# Fitting a minibinder to a ribonuclease P protein

A surface rich in lysine and arginine poses a chemical puzzle. These side chains offer both charged tips and long hydrocarbon stems, and here they lie among exposed hydrophobic residues. Should a given binder position answer with an acid, a neutral polar group or a hydrocarbon?

The target is the ribonuclease P protein component from a Chloroflexota bacterium.

Target sequence: MASNAPKYFANRRERTPFRSTGRTPFRSTKLCSVKRTWRLKKQADVQRVWQEGRAFAHPLVILRVRANGLAQSRAAVVAGKKLGNAVARNRAKRRLREALRPHFPQLPPGQDLVLIARNNVNNVPFAELTAAVQQVLTRAQLLES

The starting design is an acidic, 91-residue minibinder with four helices.

Starting sequence: DEDDEDYTLDDFFIDFMLYAVEYAEELYREGRITEEEEEEFMDEAMRILVRAAEANPDQTLDELFDEMERMARDLPEEMRDFLREVRRRYQ

Predicted complex (target, then binder):
């Protein structure tokens, strides 16, 4: 069994900390830490999007979205370990946030969004990523089509 | 310590969602489900995971899969097959 995910998941029998690529996801996170009104930050709120949200998929990105009962919409961007190392994941998250940014003022109020990067997100021109985000937002009826 | 990063429940949620999307896309490509059913498949898969994870916060991954497969007993064959396929990736 190559993944060993059950043991690492439950027991952490064997771990490799963030090594070495110059240490530094937290520095990238610091630069990407936009503390503004539209960031979805609390784990419990993200978990509600997992539990109650609807999914809309594109080859580059997945959107899950849920009504939040608040006056404003918020978003989080995530990248799974399948995408690559911390540098690749942070790049993907930055690119998706930038792709989302032009659409965010046009979203209806009261939506929590989670955008999930897919494996090829870093391998395409930015314009293609922007189009992908627009398509999932349109399918979710968050933008006019 | 030989791993770069611990593999957490959050990591599993993301990877599981990605697997569910890939599986649903294959079902659609094979003509077994519609585009709307793709979205429903992904939503149902995540509901199963979240509910199973809430049932026992101290469970192992094997116990989590056991619970998910139990919850899927009365669901379409495609969901049961998906859960077994994902489970194989962690064995």
């Amino acid at each position: 069994m190559a993944s060993n995910a059950p043991k690492y998941f439950a027991n952490r029998r064997e771990r490799t900390p963030f090594r070495s690529t110059g240490r530094t996801p937290f520095r990238s996170t610091k630069l990407c830490s936009v503390k503004r009104t539209w960031r979805l930050k609390k784990q419990a709120d993200v978990q509600r999007v997992w539990q109650e949200g609807r999914a809309f998929a594109h080859p580059l990105v997945i959107l899950r979205v849920r009504a939040n009962g608040l006056a404003q919409s918020r978003a989080a961007v995530v990248a799974g370990k399948k995408l690559g190392n911390a540098v690749a994941r942070n790049r993907a998250k930055r690119r998706l946030r930038e792709a989302l940014r032009p659409h965010f003022p046009q979203l209806p109020p009261g939506q929590d969004l989670v955008l999930i990067a897919r494996n090829n997100v870093n391998n395409v021109p930015f314009a293609e990523l922007t189009a992908a985000v627009q398509q999932v937002l349109t399918r979710a009826q968050l933008l006019e089509s | 310590d030989e791993d770069d990063e611990d593999y957490t429940l959050d990591d599993f949620f993301i990877d599981f969602m990605l697997y569910a999307v890939e599986y649903a896309e294959e079902l659609y490509r094979e003509g077994r489900i519609t585009e709307e059913e793709e979205e429903e498949f992904m939503d149902e898969a995540m509901r199963i995971l979240v509910r199973a994870a809430e049932a026992n916060p101290d469970q192992t991954l094997d116990e989590l899969f056991d619970e998910m497969e139990r919850m899927a007993r009365d669901l379409p064959e495609e969901m049961r097959d998906f859960l077994r396929e994902v489970r194989r990736r962690y064995q």

Binder helix 1 lies against target W50, I62, V78 and I116 and forms salt bridges with target K81, K82 and R118. Helix 2 meets target W50, R54, A55 and R64.

All structures and outcomes here are computed predictions, with no binding measured. Each mutant is compared with the parent sequence, the best design so far, and its replacements carry forward only if it improves on that parent. Residues belong to the binder unless marked as the target's.

## 1. D3E + E25M + V50L

D3, in the N-terminal loop, has no stable partner. E25 in helix 1 forms a salt bridge with target R118, and V50 in helix 2 rests against target W50 and Q51.

Predicted binding is sharply reduced, and the binder cannot be placed reliably. Losing the salt bridge or crowding the tryptophan could be responsible, but the replacements cannot be judged separately.

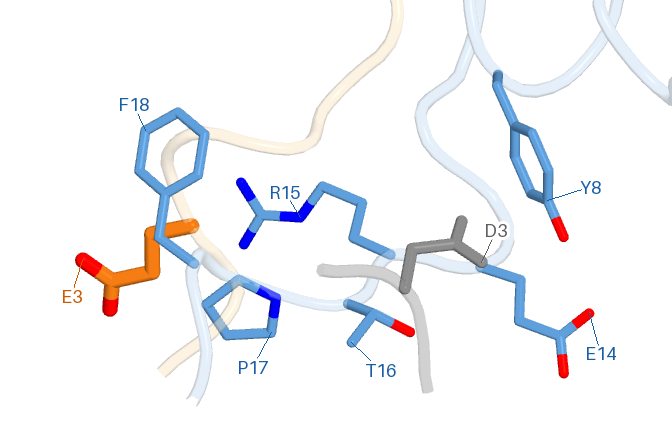
D3E overlaid on the parent's pose near target R15 and F18, with the old side chain gray, the new one orange and target residues blue. The close-ups each come from a single predicted structure, whose polar contacts are dashed; some don't hold up in repeat predictions, and the text doesn't count them.

## 2. D1W + D11G + E22Y

The terminal D1 makes no lasting contact. In helix 1, D11 and E22 pair with target K81 and K82, respectively.

This combination is predicted to be severely damaging, and no dependable complex emerges. Removing the acids that face these lysines is a plausible cause, and glycine may also loosen the helix.

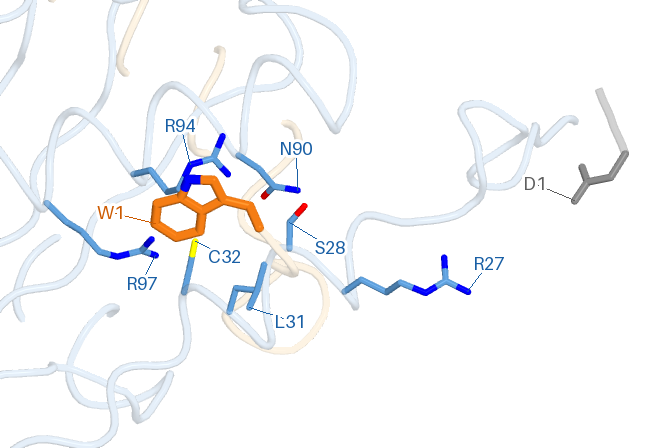
D1W overlaid on the parent's pose near target R27, L31 and R94.

## 3. L18E + T60S + Y90L

L18 in helix 1 sits against target I116. Loop residue T60 has no regular partner, and Y90 in helix 4 grazes target S3.

Predicted binding is unchanged. The binder shifts, with E18 lying along target K82 and R118 and hydrogen-bonding to the backbone of target N119. These interactions may offset the lost hydrophobic contact. Neither S60 nor L90 engages the target.

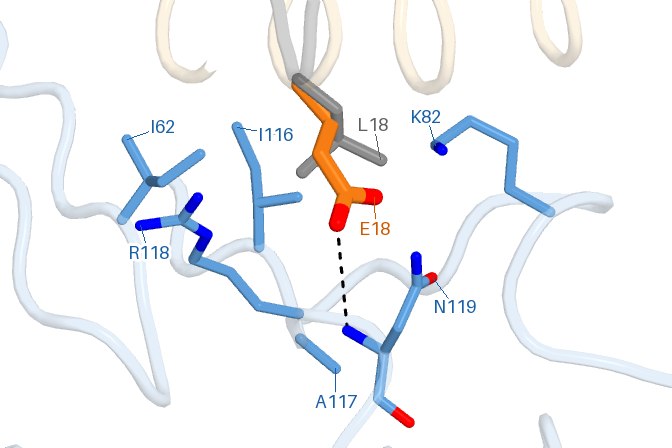
L18E with target K82, I116, R118 and N119.

## 4. D10Y + V21D + L61V

In helix 1, D10 hydrogen-bonds to target Q43 and V21 covers target I62. L61 in helix 3 contacts target A5.

These replacements are predicted to diminish binding greatly, leaving the binder's placement uncertain. A carboxylate facing an isoleucine would shed water without gaining a polar partner, which makes V21D a suspect, although the other changes may contribute.

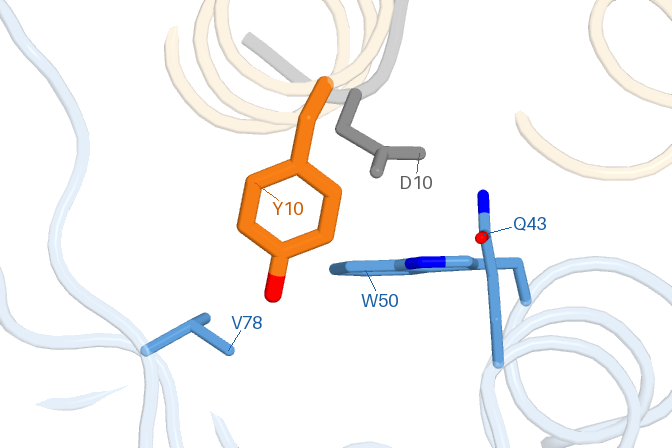
D10Y overlaid on the parent's pose near target Q43, W50 and V78.

## 5. Y19E

Y19 in helix 1 leans on target K82.

The replacement is predicted to be tolerated, without any gain. E19 forms a salt bridge with that lysine, but the binder moves: E22 loses its own bridge to it, D15 loses its packing there, and D6 releases the backbone of target K81. The new charge pair seems merely to substitute for existing interactions.

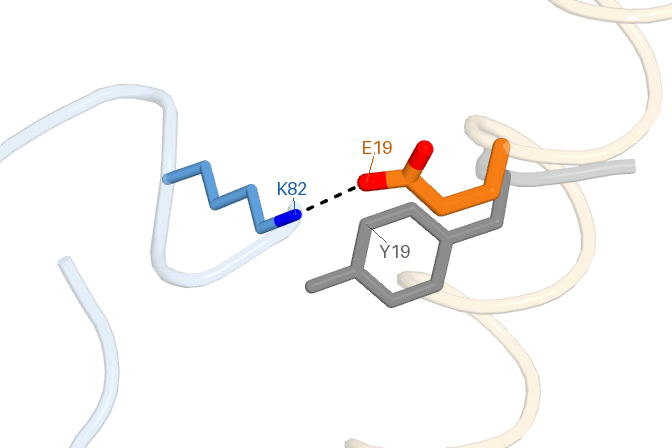
Y19E beside target K82.

## 6. E39Q

E39 in helix 2 forms a salt bridge with target R54.

Predicted binding is improved, and this mutant becomes the parent sequence. In an adjusted pose, Q39 lies against target R54 and hydrogen-bonds to the backbone of target A55. Glutamine keeps glutamate's reach but can donate as well as accept hydrogen bonds, which may suit this strand better than a charge does.

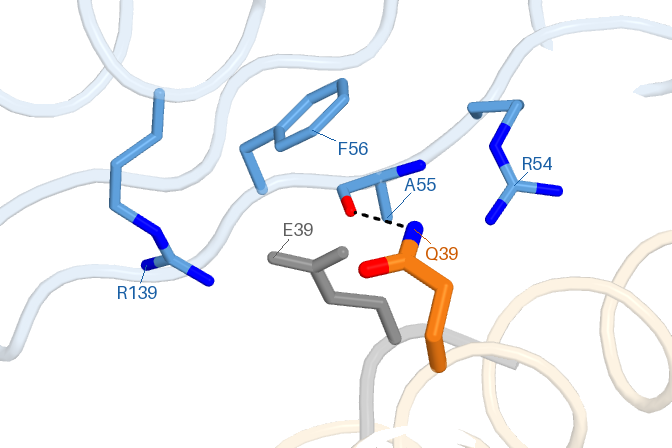
E39Q with target R54, A55 and F56.

## 7. E22Q + M42F

E22 now only skims target R118 and N119. M42 in helix 2 fits against target A55.

The pair is predicted to be highly damaging. Q22 remains peripheral and F42 still meets the alanine, but D43 loses its hydrogen bond to target A55, while M46 and V50 come off target W50. The rigid ring may displace helix 2, though an effect of E22Q cannot be excluded.

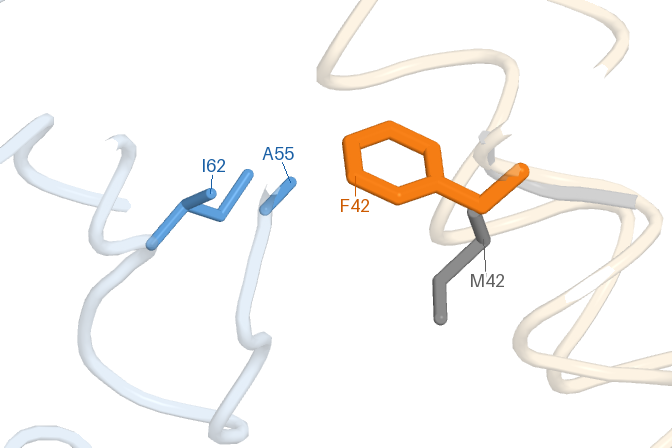
M42F near target A55 and I62, with the parent overlaid on the mutant's pose.

## 8. I14L + E22R

I14 in helix 1 nestles among target W50, V78, A79 and G80. E22 lies at the fringe of target R118 and N119.

Together they are predicted to diminish binding. L14 trades target A79 for target I116, and R22 brushes target R118. Packing by L18, Y19 and V50 also suffers. Altered branching at position 14 or repulsion between the arginines could explain the result.

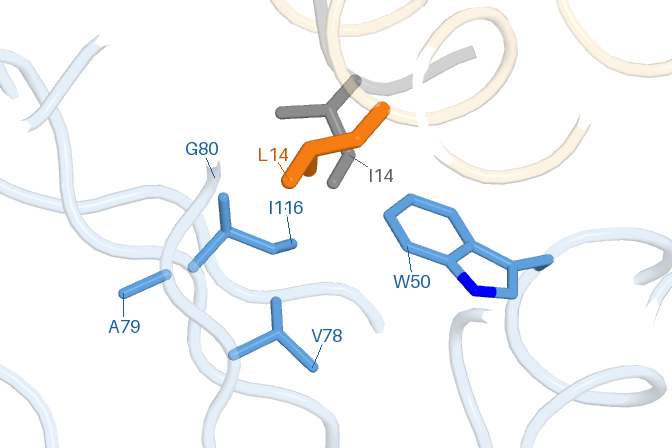
I14L among target W50, V78, A79, G80 and I116.

## 9. D43W

D43 in helix 2 both hydrogen-bonds to the backbone of target A55 and forms a salt bridge with target R64.

Predicted binding is greatly reduced. W43 makes only glancing contact with target Q51, E52 and G53, and M46 loses its packing against target R64. This position appears to need a compact polar group, whose interactions a bulky indole cannot reproduce.

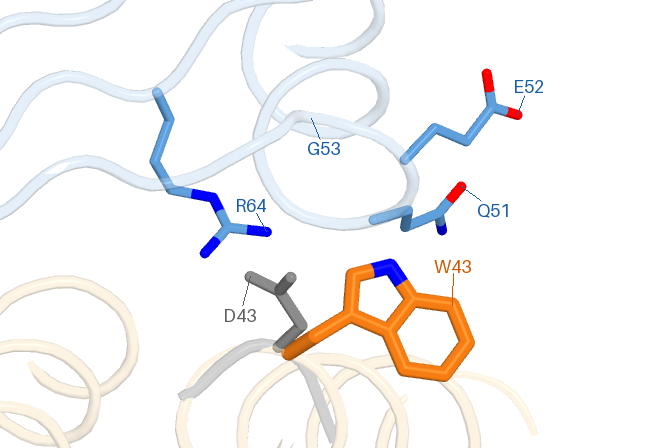
D43W near target Q51, G53 and R64, with the parent overlaid on the mutant's pose.

## 10. D10Q

D10, early in helix 1, hydrogen-bonds to target Q43.

The replacement leaves predicted binding unchanged and is not kept. Q10 gives up that bond and just grazes target V78, suggesting that the aspartate's interaction contributes little.

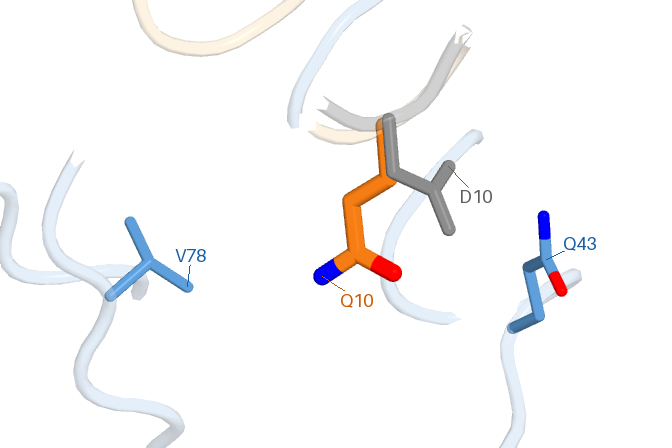
D10Q with target Q43 and V78.

## 11. D10Q + M17Q

D10 bonds to target Q43, while M17, midway along helix 1, presses against target W50 and R64.

The pair is predicted to boost binding, and both replacements enter the parent sequence. Q10 lightly touches target Q43. Q17 preserves methionine's packing and adds a hydrogen bond to target R64, which also gains a bond to the backbone of M42. Because D10Q alone is neutral, M17Q probably drives the gain, at least alongside Q10, by giving the arginine a polar partner.

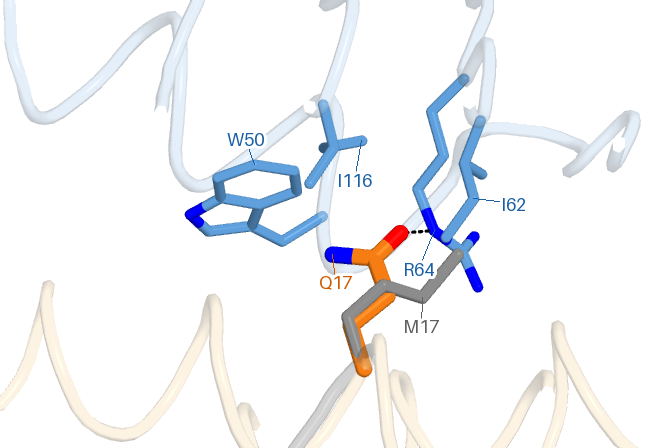
M17Q near target W50 and R64, with the parent overlaid on the mutant's pose.

## 12. E5D + M42E

Loop residue E5 brushes target K81. M42 contacts target A55 through its side chain and target R64 through its backbone.

Here predicted binding is strongly reduced. D5 behaves much like E5, but E42 scarcely reaches target A55, A57 and R64, and Q17 loses its hydrogen bond to that arginine. The likely lesson is that position 42 needs hydrophobic packing even with a positive charge nearby, although M42E is not tested alone.

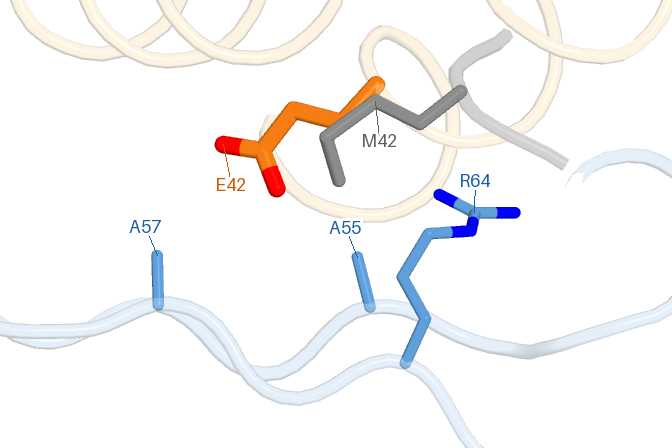
M42E with target A55, A57 and R64.

## 13. E2D + R89K

E2 in the N-terminal loop has no settled contact. The binder's R89, in helix 4, sits near the like charge of target K82.

Both together are predicted to be tolerated, and the parent sequence stands. Neither D2 nor K89 holds on to the target. Relieving the apparent repulsion brings no benefit, perhaps because water already screens it.

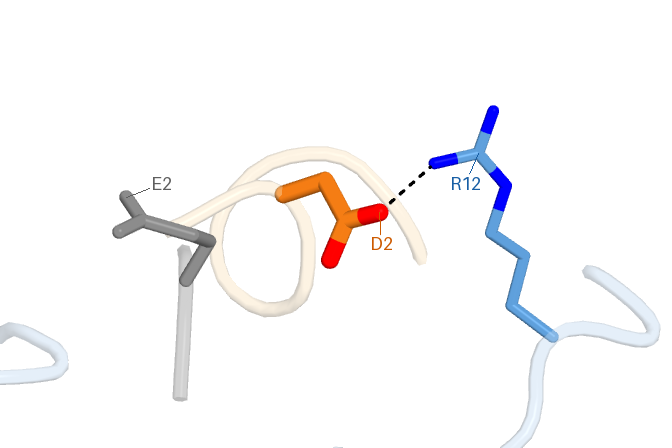
E2D near target R12, with the parent overlaid on the mutant's pose.

## 14. E2D + E22P + E54Q

E2 lacks a stable partner, E22 skims target R118 and N119, and E54 in helix 2 grazes target Q51.

This set is predicted to be advantageous and is carried forward whole. D2 stays free, P22 brushes target R118, and Q54 lightly meets target Q47 and Q51. As the binder shifts, D15 gains a hydrogen bond to the backbone of target K81 and I14 leaves target A79. Proline might reshape helix 1, but the contacts do not clearly explain the gain or single out one replacement.

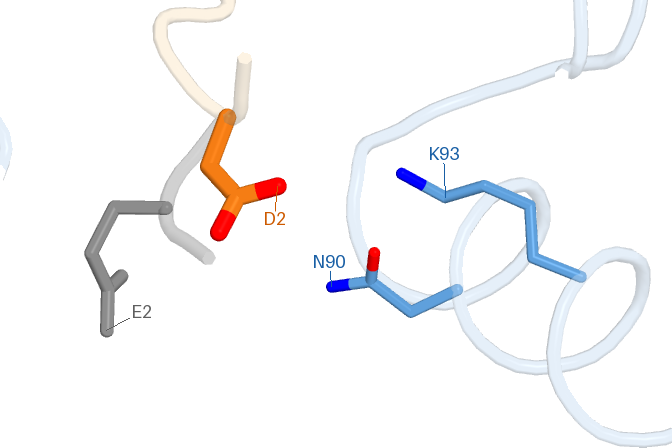
E2D near target N90 and K93, with the parent overlaid on the mutant's pose.

## 15. L9Y + Y19N

In helix 1, L9 rests on target Y8 and Y19 on target K82.

Predicted binding is reduced. Y9 reaches both target Y8 and F9, but N19 has no lasting contact, and Y7, I14 and D15 lose interactions with the target loop at G80 and K81. Since glutamate is tolerated at position 19 in an earlier parent, the problem may be losing touch with the lysine rather than losing the ring. L9Y could also contribute.

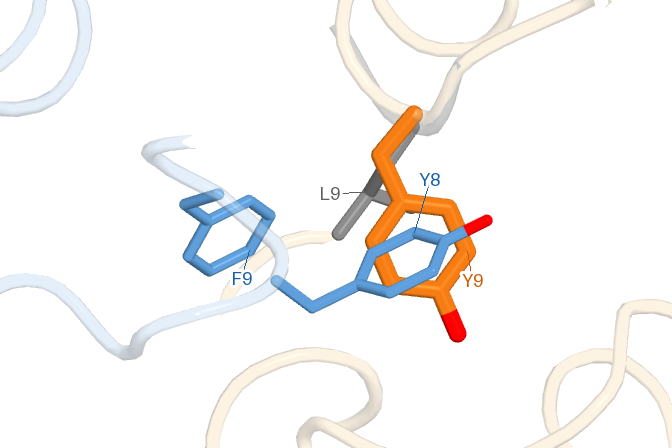
L9Y with target Y8 and F9.

## 16. Q39K + Q59A + E77R

Q39 lies against target R54 and bonds to the backbone of target A55. Loop residue Q59 and helix 4 residue E77 have no regular target partners.

The combination is predicted to be damaging and is dropped. None of the new residues engages the target steadily. Repulsion between K39 and target R54 is a reasonable explanation, though E77R also makes the binder less complementary to a basic surface.

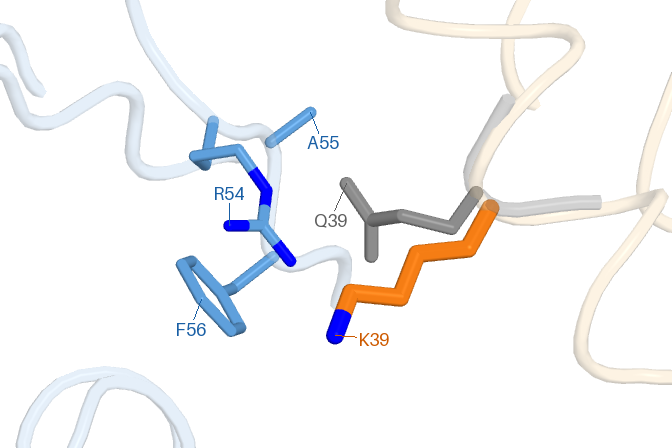
Q39K with target R54, A55 and F56.

## The resulting design

Mutant 14 is the best overall, carrying E2D + D10Q + M17Q + E22P + E39Q + E54Q. Its predicted binding is greatly improved over the start, and its interface is modelled with confidence.

Final sequence: DDDDEDYTLQDFFIDFQLYAVPYAEELYREGRITEEEEQEFMDEAMRILVRAAQANPDQTLDELFDEMERMARDLPEEMRDFLREVRRRYQ

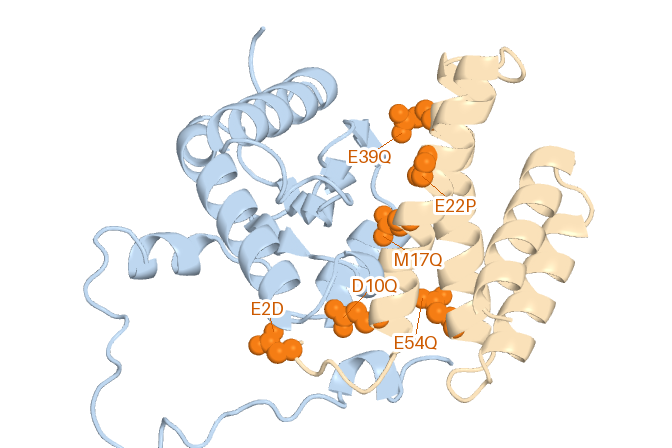
The final complex, with the target pale blue, the binder pale orange and side chains that differ from the start as orange spheres.

## What this target wants

The predictions favor hydrophobic packing interwoven with well-placed polar groups. F13, M46 and V50 surround target W50, while I14, L18 and V21 cover target V78, I116 and I62, respectively. Around target A55 and R64, the preferred residues are glutamine at 17 and 39, aspartate at 43 and flexible methionine at 42. At the rim, the favored design keeps acids at 11 and 25 for target K81 and R118, and a side chain at 19 that reaches target K82.

The clearest thing to avoid is a bulky aromatic at 43. Evidence from combined replacements also argues against a ring or an acid at 42, an acid at 21, glycine at 11, and positive charges at 22 or 39. Basic as this target is, an acid is not always its preferred partner: a neutral amide that both packs and hydrogen-bonds can give better predicted binding.